Designing a minibinder for a PIN domain protein

A methionine on a target loop meets two helices of the starting minibinder, next to a patch of leucine and isoleucine side chains bordered by charged residues. The target is a PIN domain-containing protein from Candidatus Gottesmanbacteria. All structures and binding changes here come from computation, with nothing measured in the lab.

Target sequence: MRYLLDTSIIIDLLRNEETVRKFIADHMEDEIITSCICQAEVAAGIYHSKTDDISKRKKQTDEIFSSFFQVSEFDSSQADIFGRIKADLAENGQLIEDMDILIAAACISNNAILVTGNLKHFDRVKNLQIFPL

Starting binder, 83 residues: SFSKPVEFAITPLALYLVNTSGMDLDISDVIDFLTDLFGKGLTPDEVFDEILKKIPGLTEEDKDFLYYYIKNLVKLVEKDRAQ

The predicted pose of the binder on its target:
Amino acid sequence: MRYLLDTSIIIDLLRNEETVRKFIADHMEDEIITSCICQAEVAAGIYHSKTDDISKRKKQTDEIFSSFFQVSEFDSSQADIFGRIKADLAENGQLIEDMDILIAAACISNNAILVTGNLKHFDRVKNLQIFPL
Amino acid sequence: SFSKPVEFAITPLALYLVNTSGMDLDISDVIDFLTDLFGKGLTPDEVFDEILKKIPGLTEEDKDFLYYYIKNLVKLVEKDRAQ
């Protein structure tokens, strides 16, 4: 199985949340990936923080991202899938944030199951497999 | 060197230990320690004991989770080596 962790799941991993730790323990044989879009959102959160330990958090975050089976790059395939999802959701009056559409496009492009705590954002996206956490 | 799934499994464990120990540990040092430890072909009990020697003061709840994680990771390492 191939799973893509969304931004909130990676944040919970960095916070040692029990649910995410158990997911990893139960899925060690699977390919665990993320997207550079998620990496950008996590990085924005680090530099927005007003703590004096930014350097330590950056190092821990960098180790986590370097350990993924893959951090999927944004490419022309994902751009095309993004456009198709956005047009479909707009036509149906069901738009979600662009960053979420980009993450969904990465999942579809990589044939990955999205791991997310926010089913309401993603359940309207066609052809997206979701593992709610 | 380990396969990518093993490398991934080691890094969240290292992060967990750094954040639960109450010690000022460098995650890179803990990753190196765990990588060496899981490379020795030890049983889950032996791995568990070595980690507790290095990182004392874990609660019983933390120890229960740690053992579960170790058992699954040892199984993964053994499978990886059998190929």

Each step edits the template, meaning the best design so far.

Q: Binder V18 grazes target Q60, and binder K79 forms a salt bridge with target E29. Do V18I and K79L improve predicted affinity?

A: No, it is steady, and the template stays. I18 still grazes, while L79 gives up the salt bridge, which therefore seems dispensable.

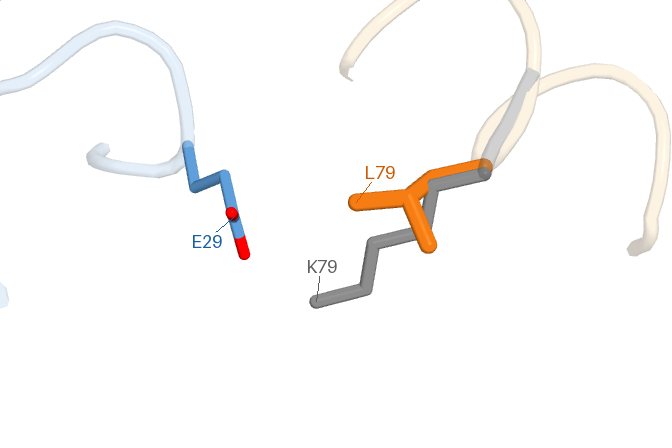
K79L beside target E29, with the old side chain gray, the new one orange and the target's residues blue. Each close-up shows one of several predicted models, with close polar atoms joined by dashes; the text follows the consensus of the predictions, so the two can differ.

Q: Binder Y69 rests on target I24, A25 and M28, while binder N72 touches M28 and hydrogen-bonds to the A25 backbone. Is the Y69W, N72H variant predicted to bind more tightly than the template?

A: No, less tightly, so both edits are dropped. W69 also reaches target R21, but H72 loses the hydrogen bond. Either that loss or tryptophan's bulk could be responsible.

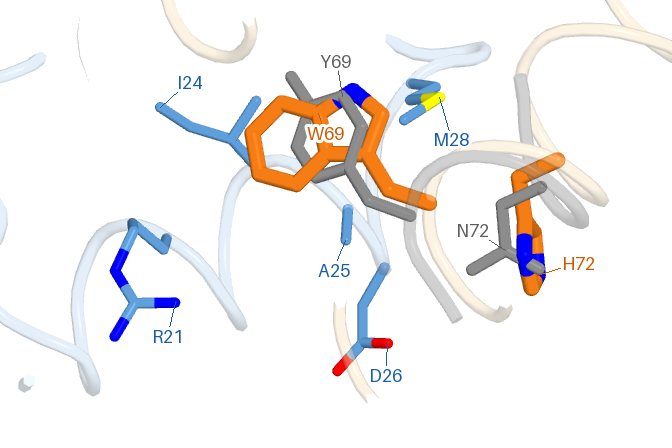
Y69W and N72H with target R21, I24, A25 and M28.

Q: Binder D24 pairs with target K56, and binder I27 lies against target Q60 and E63. With D24T and I27A, is predicted binding increased, decreased or unchanged?

A: Decreased. Neither replacement keeps a steady contact, and binder S28 loses its hydrogen bond to target E63. Removing a charge and a sizeable side chain probably loosens this edge, though their effects cannot be separated.

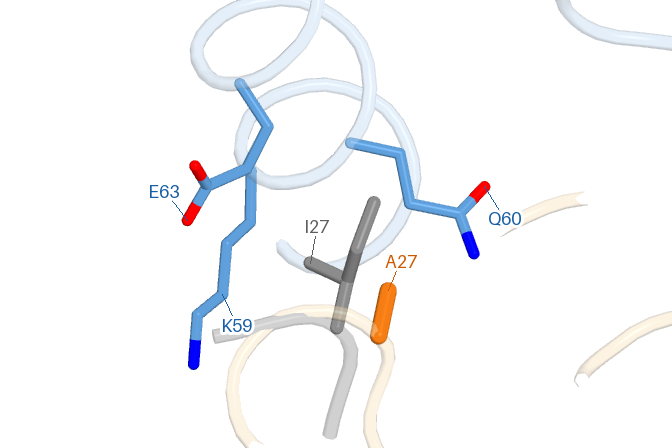
I27A with target K59, Q60 and E63.

Q: Binder P5 skims target M28 and F69, and binder P12 sits on target I24. Would P5Q with P12L hurt the modelled grip?

A: No, it would improve it, and this becomes the template. Q5 meets target F69, L12 spans target L13, I24 and I64, and binder N19 and T20 gain hydrogen bonds. Better hydrophobic coverage may help, as may removing prolines from the first helix, but neither edit can claim sole credit.

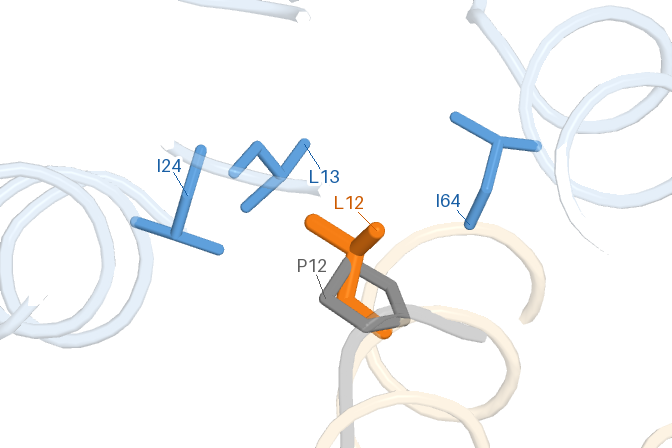
P12L with target L13, I24 and I64.

Q: Binder K4 leans on target F69. Does K4R improve predicted affinity?

A: No, it is steady. R4 hydrogen-bonds to the backbone of target S66 and F68, perhaps gaining little because water competes for such bonds.

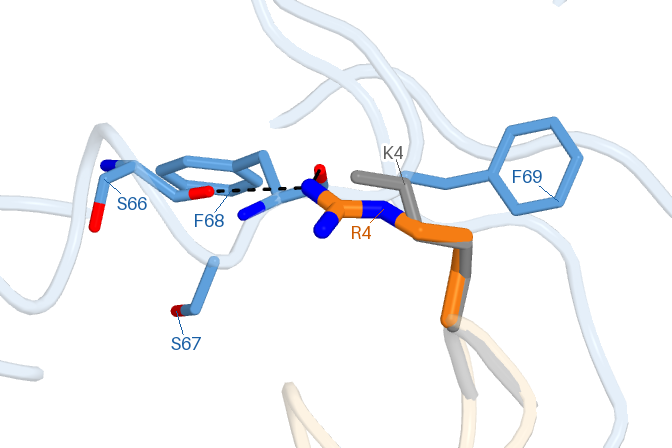
K4R with target S66, F68 and F69.

Q: Binder L12 touches target L13, I24 and I64. Is the L12V variant predicted to bind more tightly than the template?

A: Yes, more tightly, and the edit is carried forward. V12 lets go of target I64, but binder F8 picks up target I24 and binder L15 reaches target L13. Valine may let its neighbours settle more closely on the patch.

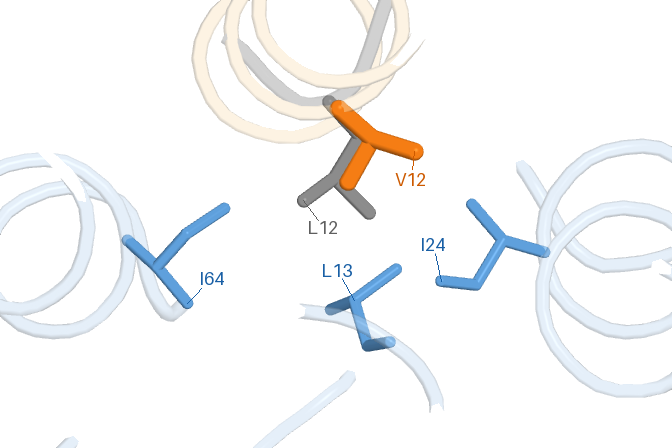
L12V with target L13, I24 and I64.

Q: Binder N19 rests against target N16. Does N19D leave predicted binding increased, decreased or unchanged?

A: Unchanged. D19 hydrogen-bonds to N16 while binder T20 stops doing so, possibly an even trade.

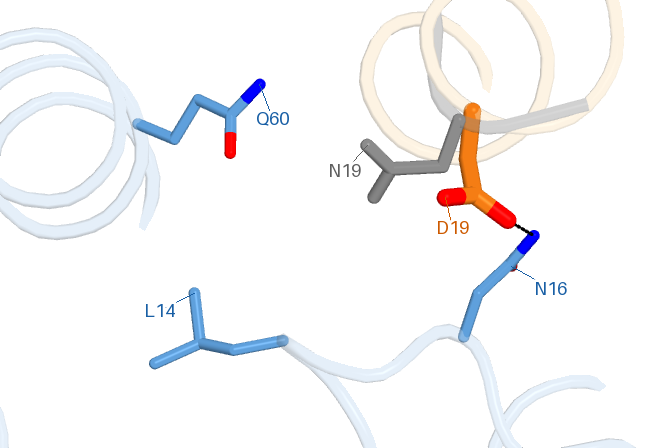
N19D with target L14, N16 and Q60.

Q: Binder V12 contacts target L13 and I24. Would V12F hurt the modelled grip?

A: No, it should hold steady, and valine stays. F12 keeps both contacts and adds target R21, while binder N19 and T20 lose contacts with target N16. Since a large ring is tolerated, size alone cannot explain valine's advantage over leucine.

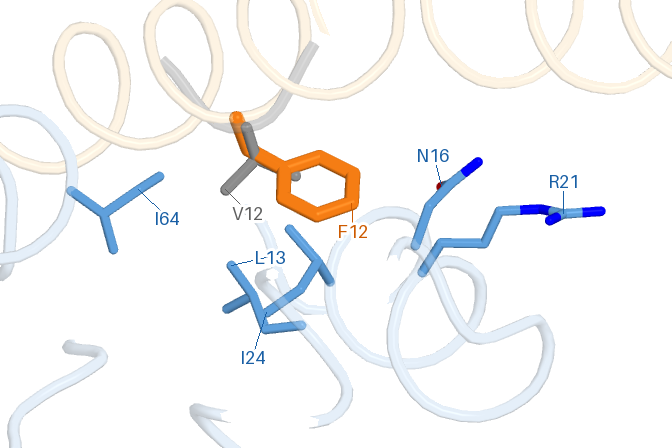
V12F with target L13, R21 and I24.

Q: Binder E7 only brushes target S67. Does E7R improve predicted affinity?

A: No, it is steady. R7 is equally peripheral, which probably explains why reversing the charge matters so little.

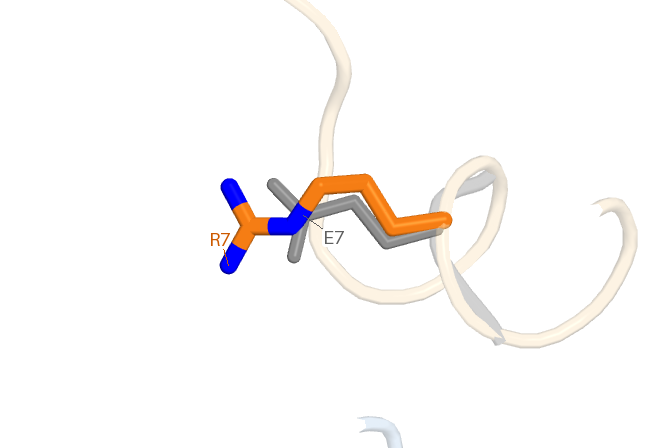
E7R, with no target residue near enough to draw.

Q: Binder Y16 lies against target N16 and R21. Is the Y16F variant predicted to bind more tightly than the template?

A: No, about as tightly. F16 keeps only the R21 contact, suggesting that the hydroxyl adds little.

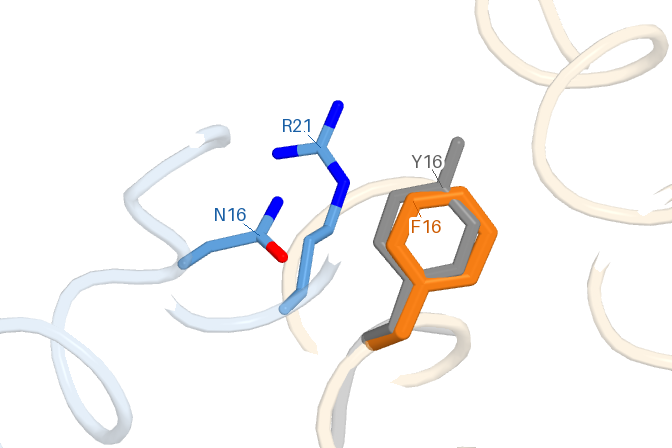
Y16F with target N16 and R21.

Q: Binder Y16 contacts target N16 and R21, and binder V18 skims target K56 and Q60. With Y16F and V18L together, is predicted binding increased, decreased or unchanged?

A: Unchanged. The ring again holds R21, and L18 merely grazes Q60, apparently too far out to add useful packing.

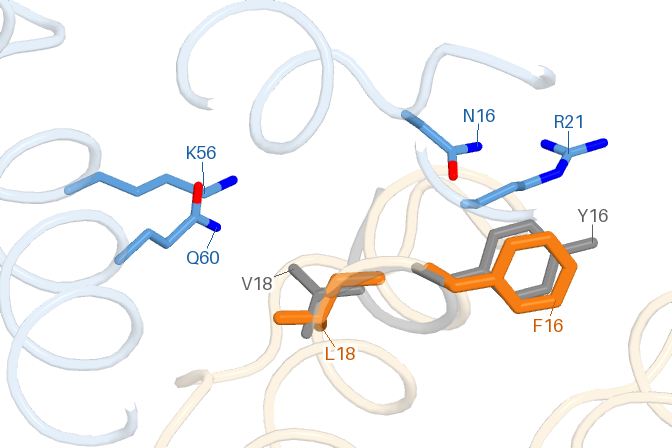
Y16F and V18L with target N16, R21, K56 and Q60.

Q: Binder E7 brushes target S67, and binder L76 covers target M28 and E29. Would E7T with L76M hurt the modelled grip?

A: No, it should hold steady. Both positions keep their contacts, and methionine plausibly offers much the same nonpolar surface as leucine.

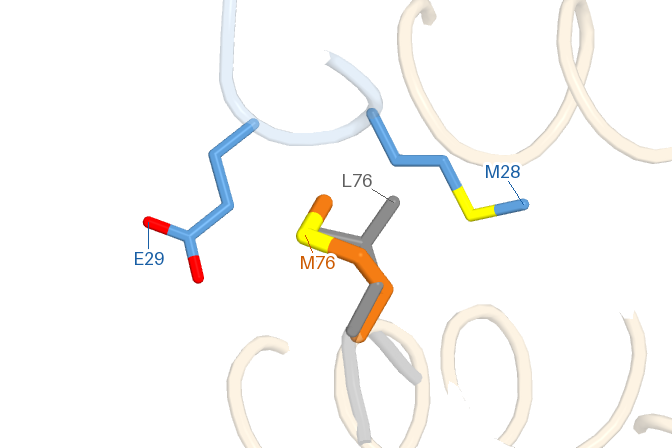
L76M with target M28 and E29.

Q: Binder T20 hydrogen-bonds to target N16. Does T20V improve predicted affinity?

A: No, it is steady. Valine lacks the hydroxyl and scarcely reaches N16, so that bond appears optional.

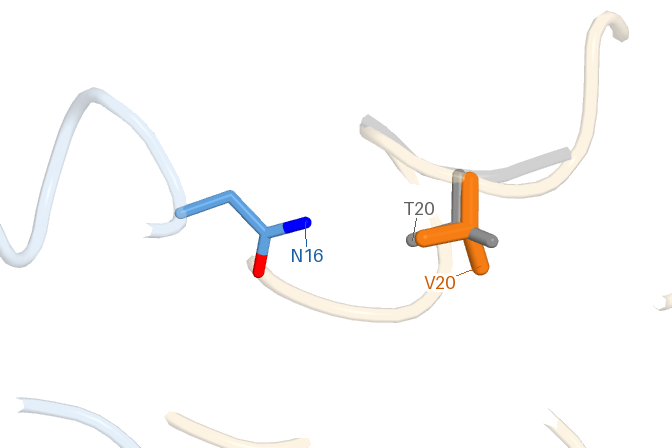
T20V with target N16.

Q: Binder V12 touches target L13 and I24, and binder L15 sits among target L13, L14, Q60 and I64. Is the V12F, L15Q variant predicted to bind more tightly than the template?

A: No, about as tightly. F12 adds target R21, which also forms a salt bridge with binder E61. Q15 loses L13 and Q60 but hydrogen-bonds to target N16 and the L14 backbone. New polar contacts may offset the lost packing.

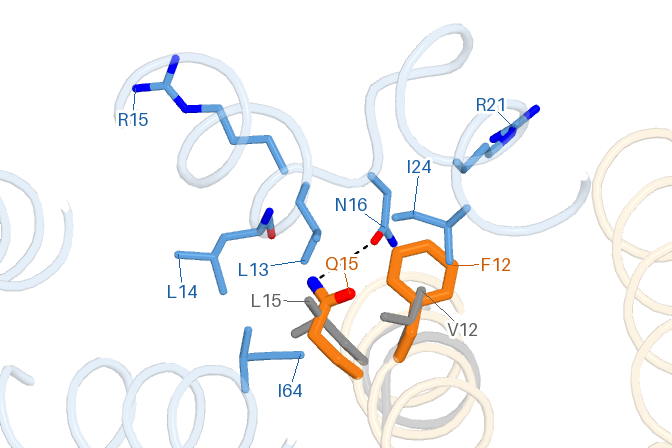
L15Q and V12F with target L13, L14, N16, R21, I24 and I64.

Q: Binder D26 forms a salt bridge with target K59. Does D26Q leave predicted binding increased, decreased or unchanged?

A: Unchanged. Q26 hydrogen-bonds to K59, so a neutral partner seems sufficient in this loop, even though binder S28 loses its bond to target E63.

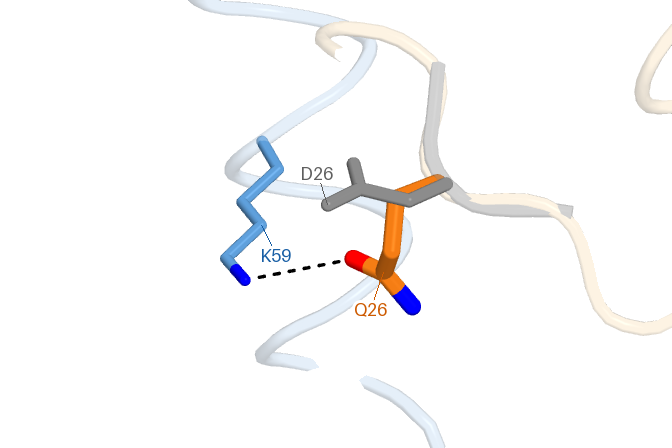
D26Q with target K59.

Q: Binder F8 nestles among target I24, I32, S67 and F68. Would F8Y hurt the modelled grip?

A: Yes, it is predicted to weaken binding. Y8 touches the same residues, so the contacts do not explain the drop. One possibility is the cost of burying a hydroxyl in mostly nonpolar surroundings.

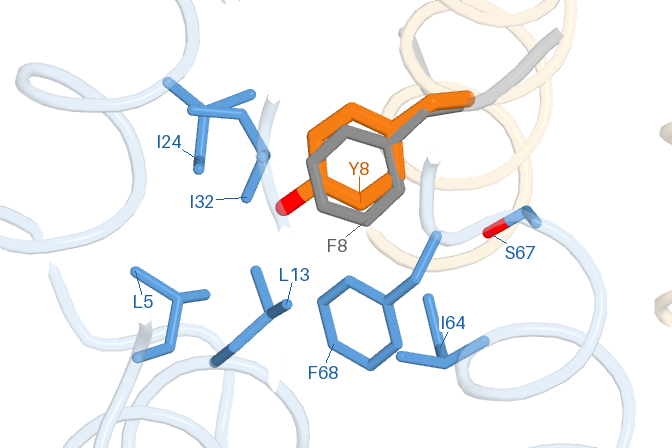
F8Y with target I24, I32, S67 and F68.

Q: Binder E7 makes glancing contact with target S67. Does E7D improve predicted affinity?

A: No, it is steady. The shorter acid also just skims S67. As with arginine and threonine, the target seems indifferent to this position.

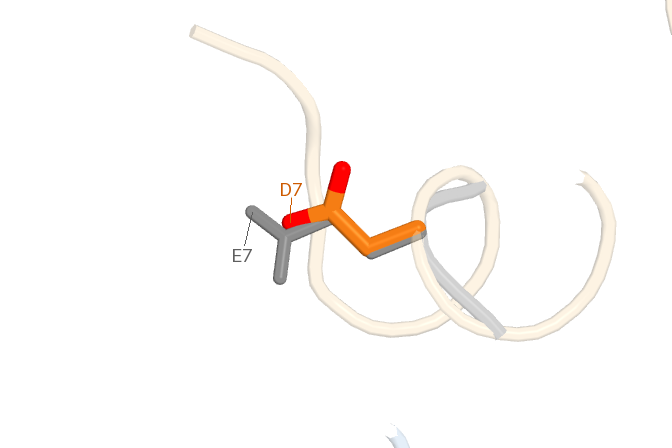
E7D, with no target residue near enough to draw.

Q: Binder V12 rests on target L13 and I24, and binder N19 on target N16. Is the V12Q, N19A variant predicted to bind more tightly than the template?

A: No, less tightly. A19 still touches N16, but Q12 loses L13, and binder T20 loses its hydrogen bond. A polar amide may suit the hydrophobic patch poorly, although N19A could share the blame.

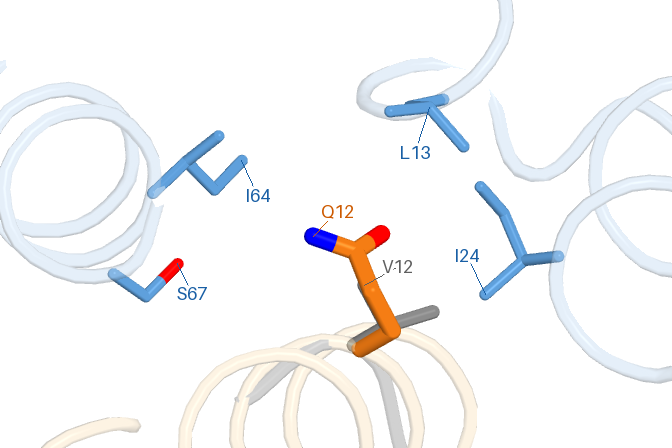
V12Q with target L13, I24 and I64.

Q: Binder Y69 lies across target A25 and M28. With Y69K, is predicted binding increased, decreased or unchanged?

A: Decreased, by a large margin. K69 hardly reaches either residue, and binder F65 loses A25 too. A flexible, charged chain probably cannot replace a broad ring on this nonpolar surface.

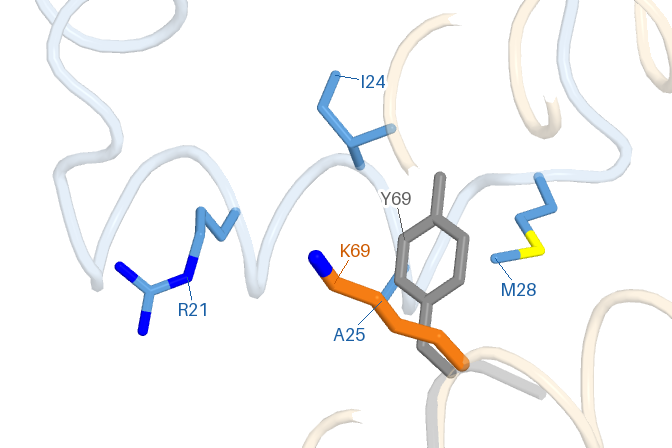
Y69K with target R21, I24, A25 and M28.

The best design carries P5Q and P12V, the latter reached by way of leucine. It is predicted to bind better than the start, with a confidently modelled interface.

Final sequence: SFSKQVEFAITVLALYLVNTSGMDLDISDVIDFLTDLFGKGLTPDEVFDEILKKIPGLTEEDKDFLYYYIKNLVKLVEKDRAQ

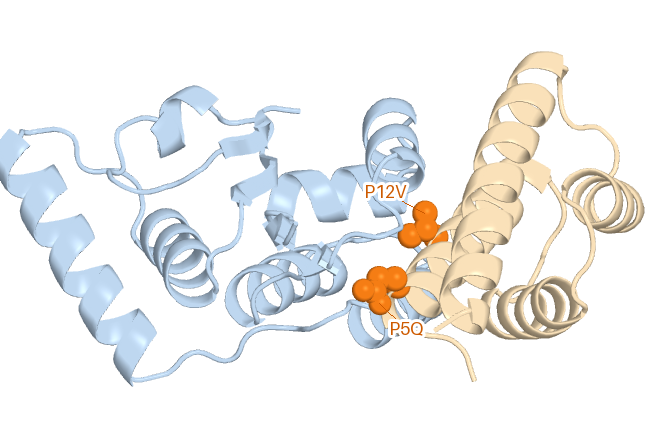
The final complex, with the target pale blue, the binder pale orange and the side chains changed by P5Q and P12V as orange spheres.

The predictions favor nonpolar cover for target L13, I24, A25, M28 and I64. On the binder's first helix, that means phenylalanine at position 8 and valine or phenylalanine at 12, with leucine at 15, or glutamine there when paired with F12. Glutamine at 5 belongs to the best design, but its own contribution is untested. On the fourth helix, they favor Y69 over target A25 and M28, alongside N72 and its backbone hydrogen bond. Binder D24 and I27 are best retained, since replacing them together lowers predicted binding.

Binder positions 4, 7, 16, 18, 20, 26, 76 and 79 tolerate the replacements tried, and extra hydrogen bonds at the rim bring no clear predicted gain by themselves. The predictions argue most strongly against lysine at 69, and also against tyrosine at 8, Y69W with N72H, and V12Q with N19A.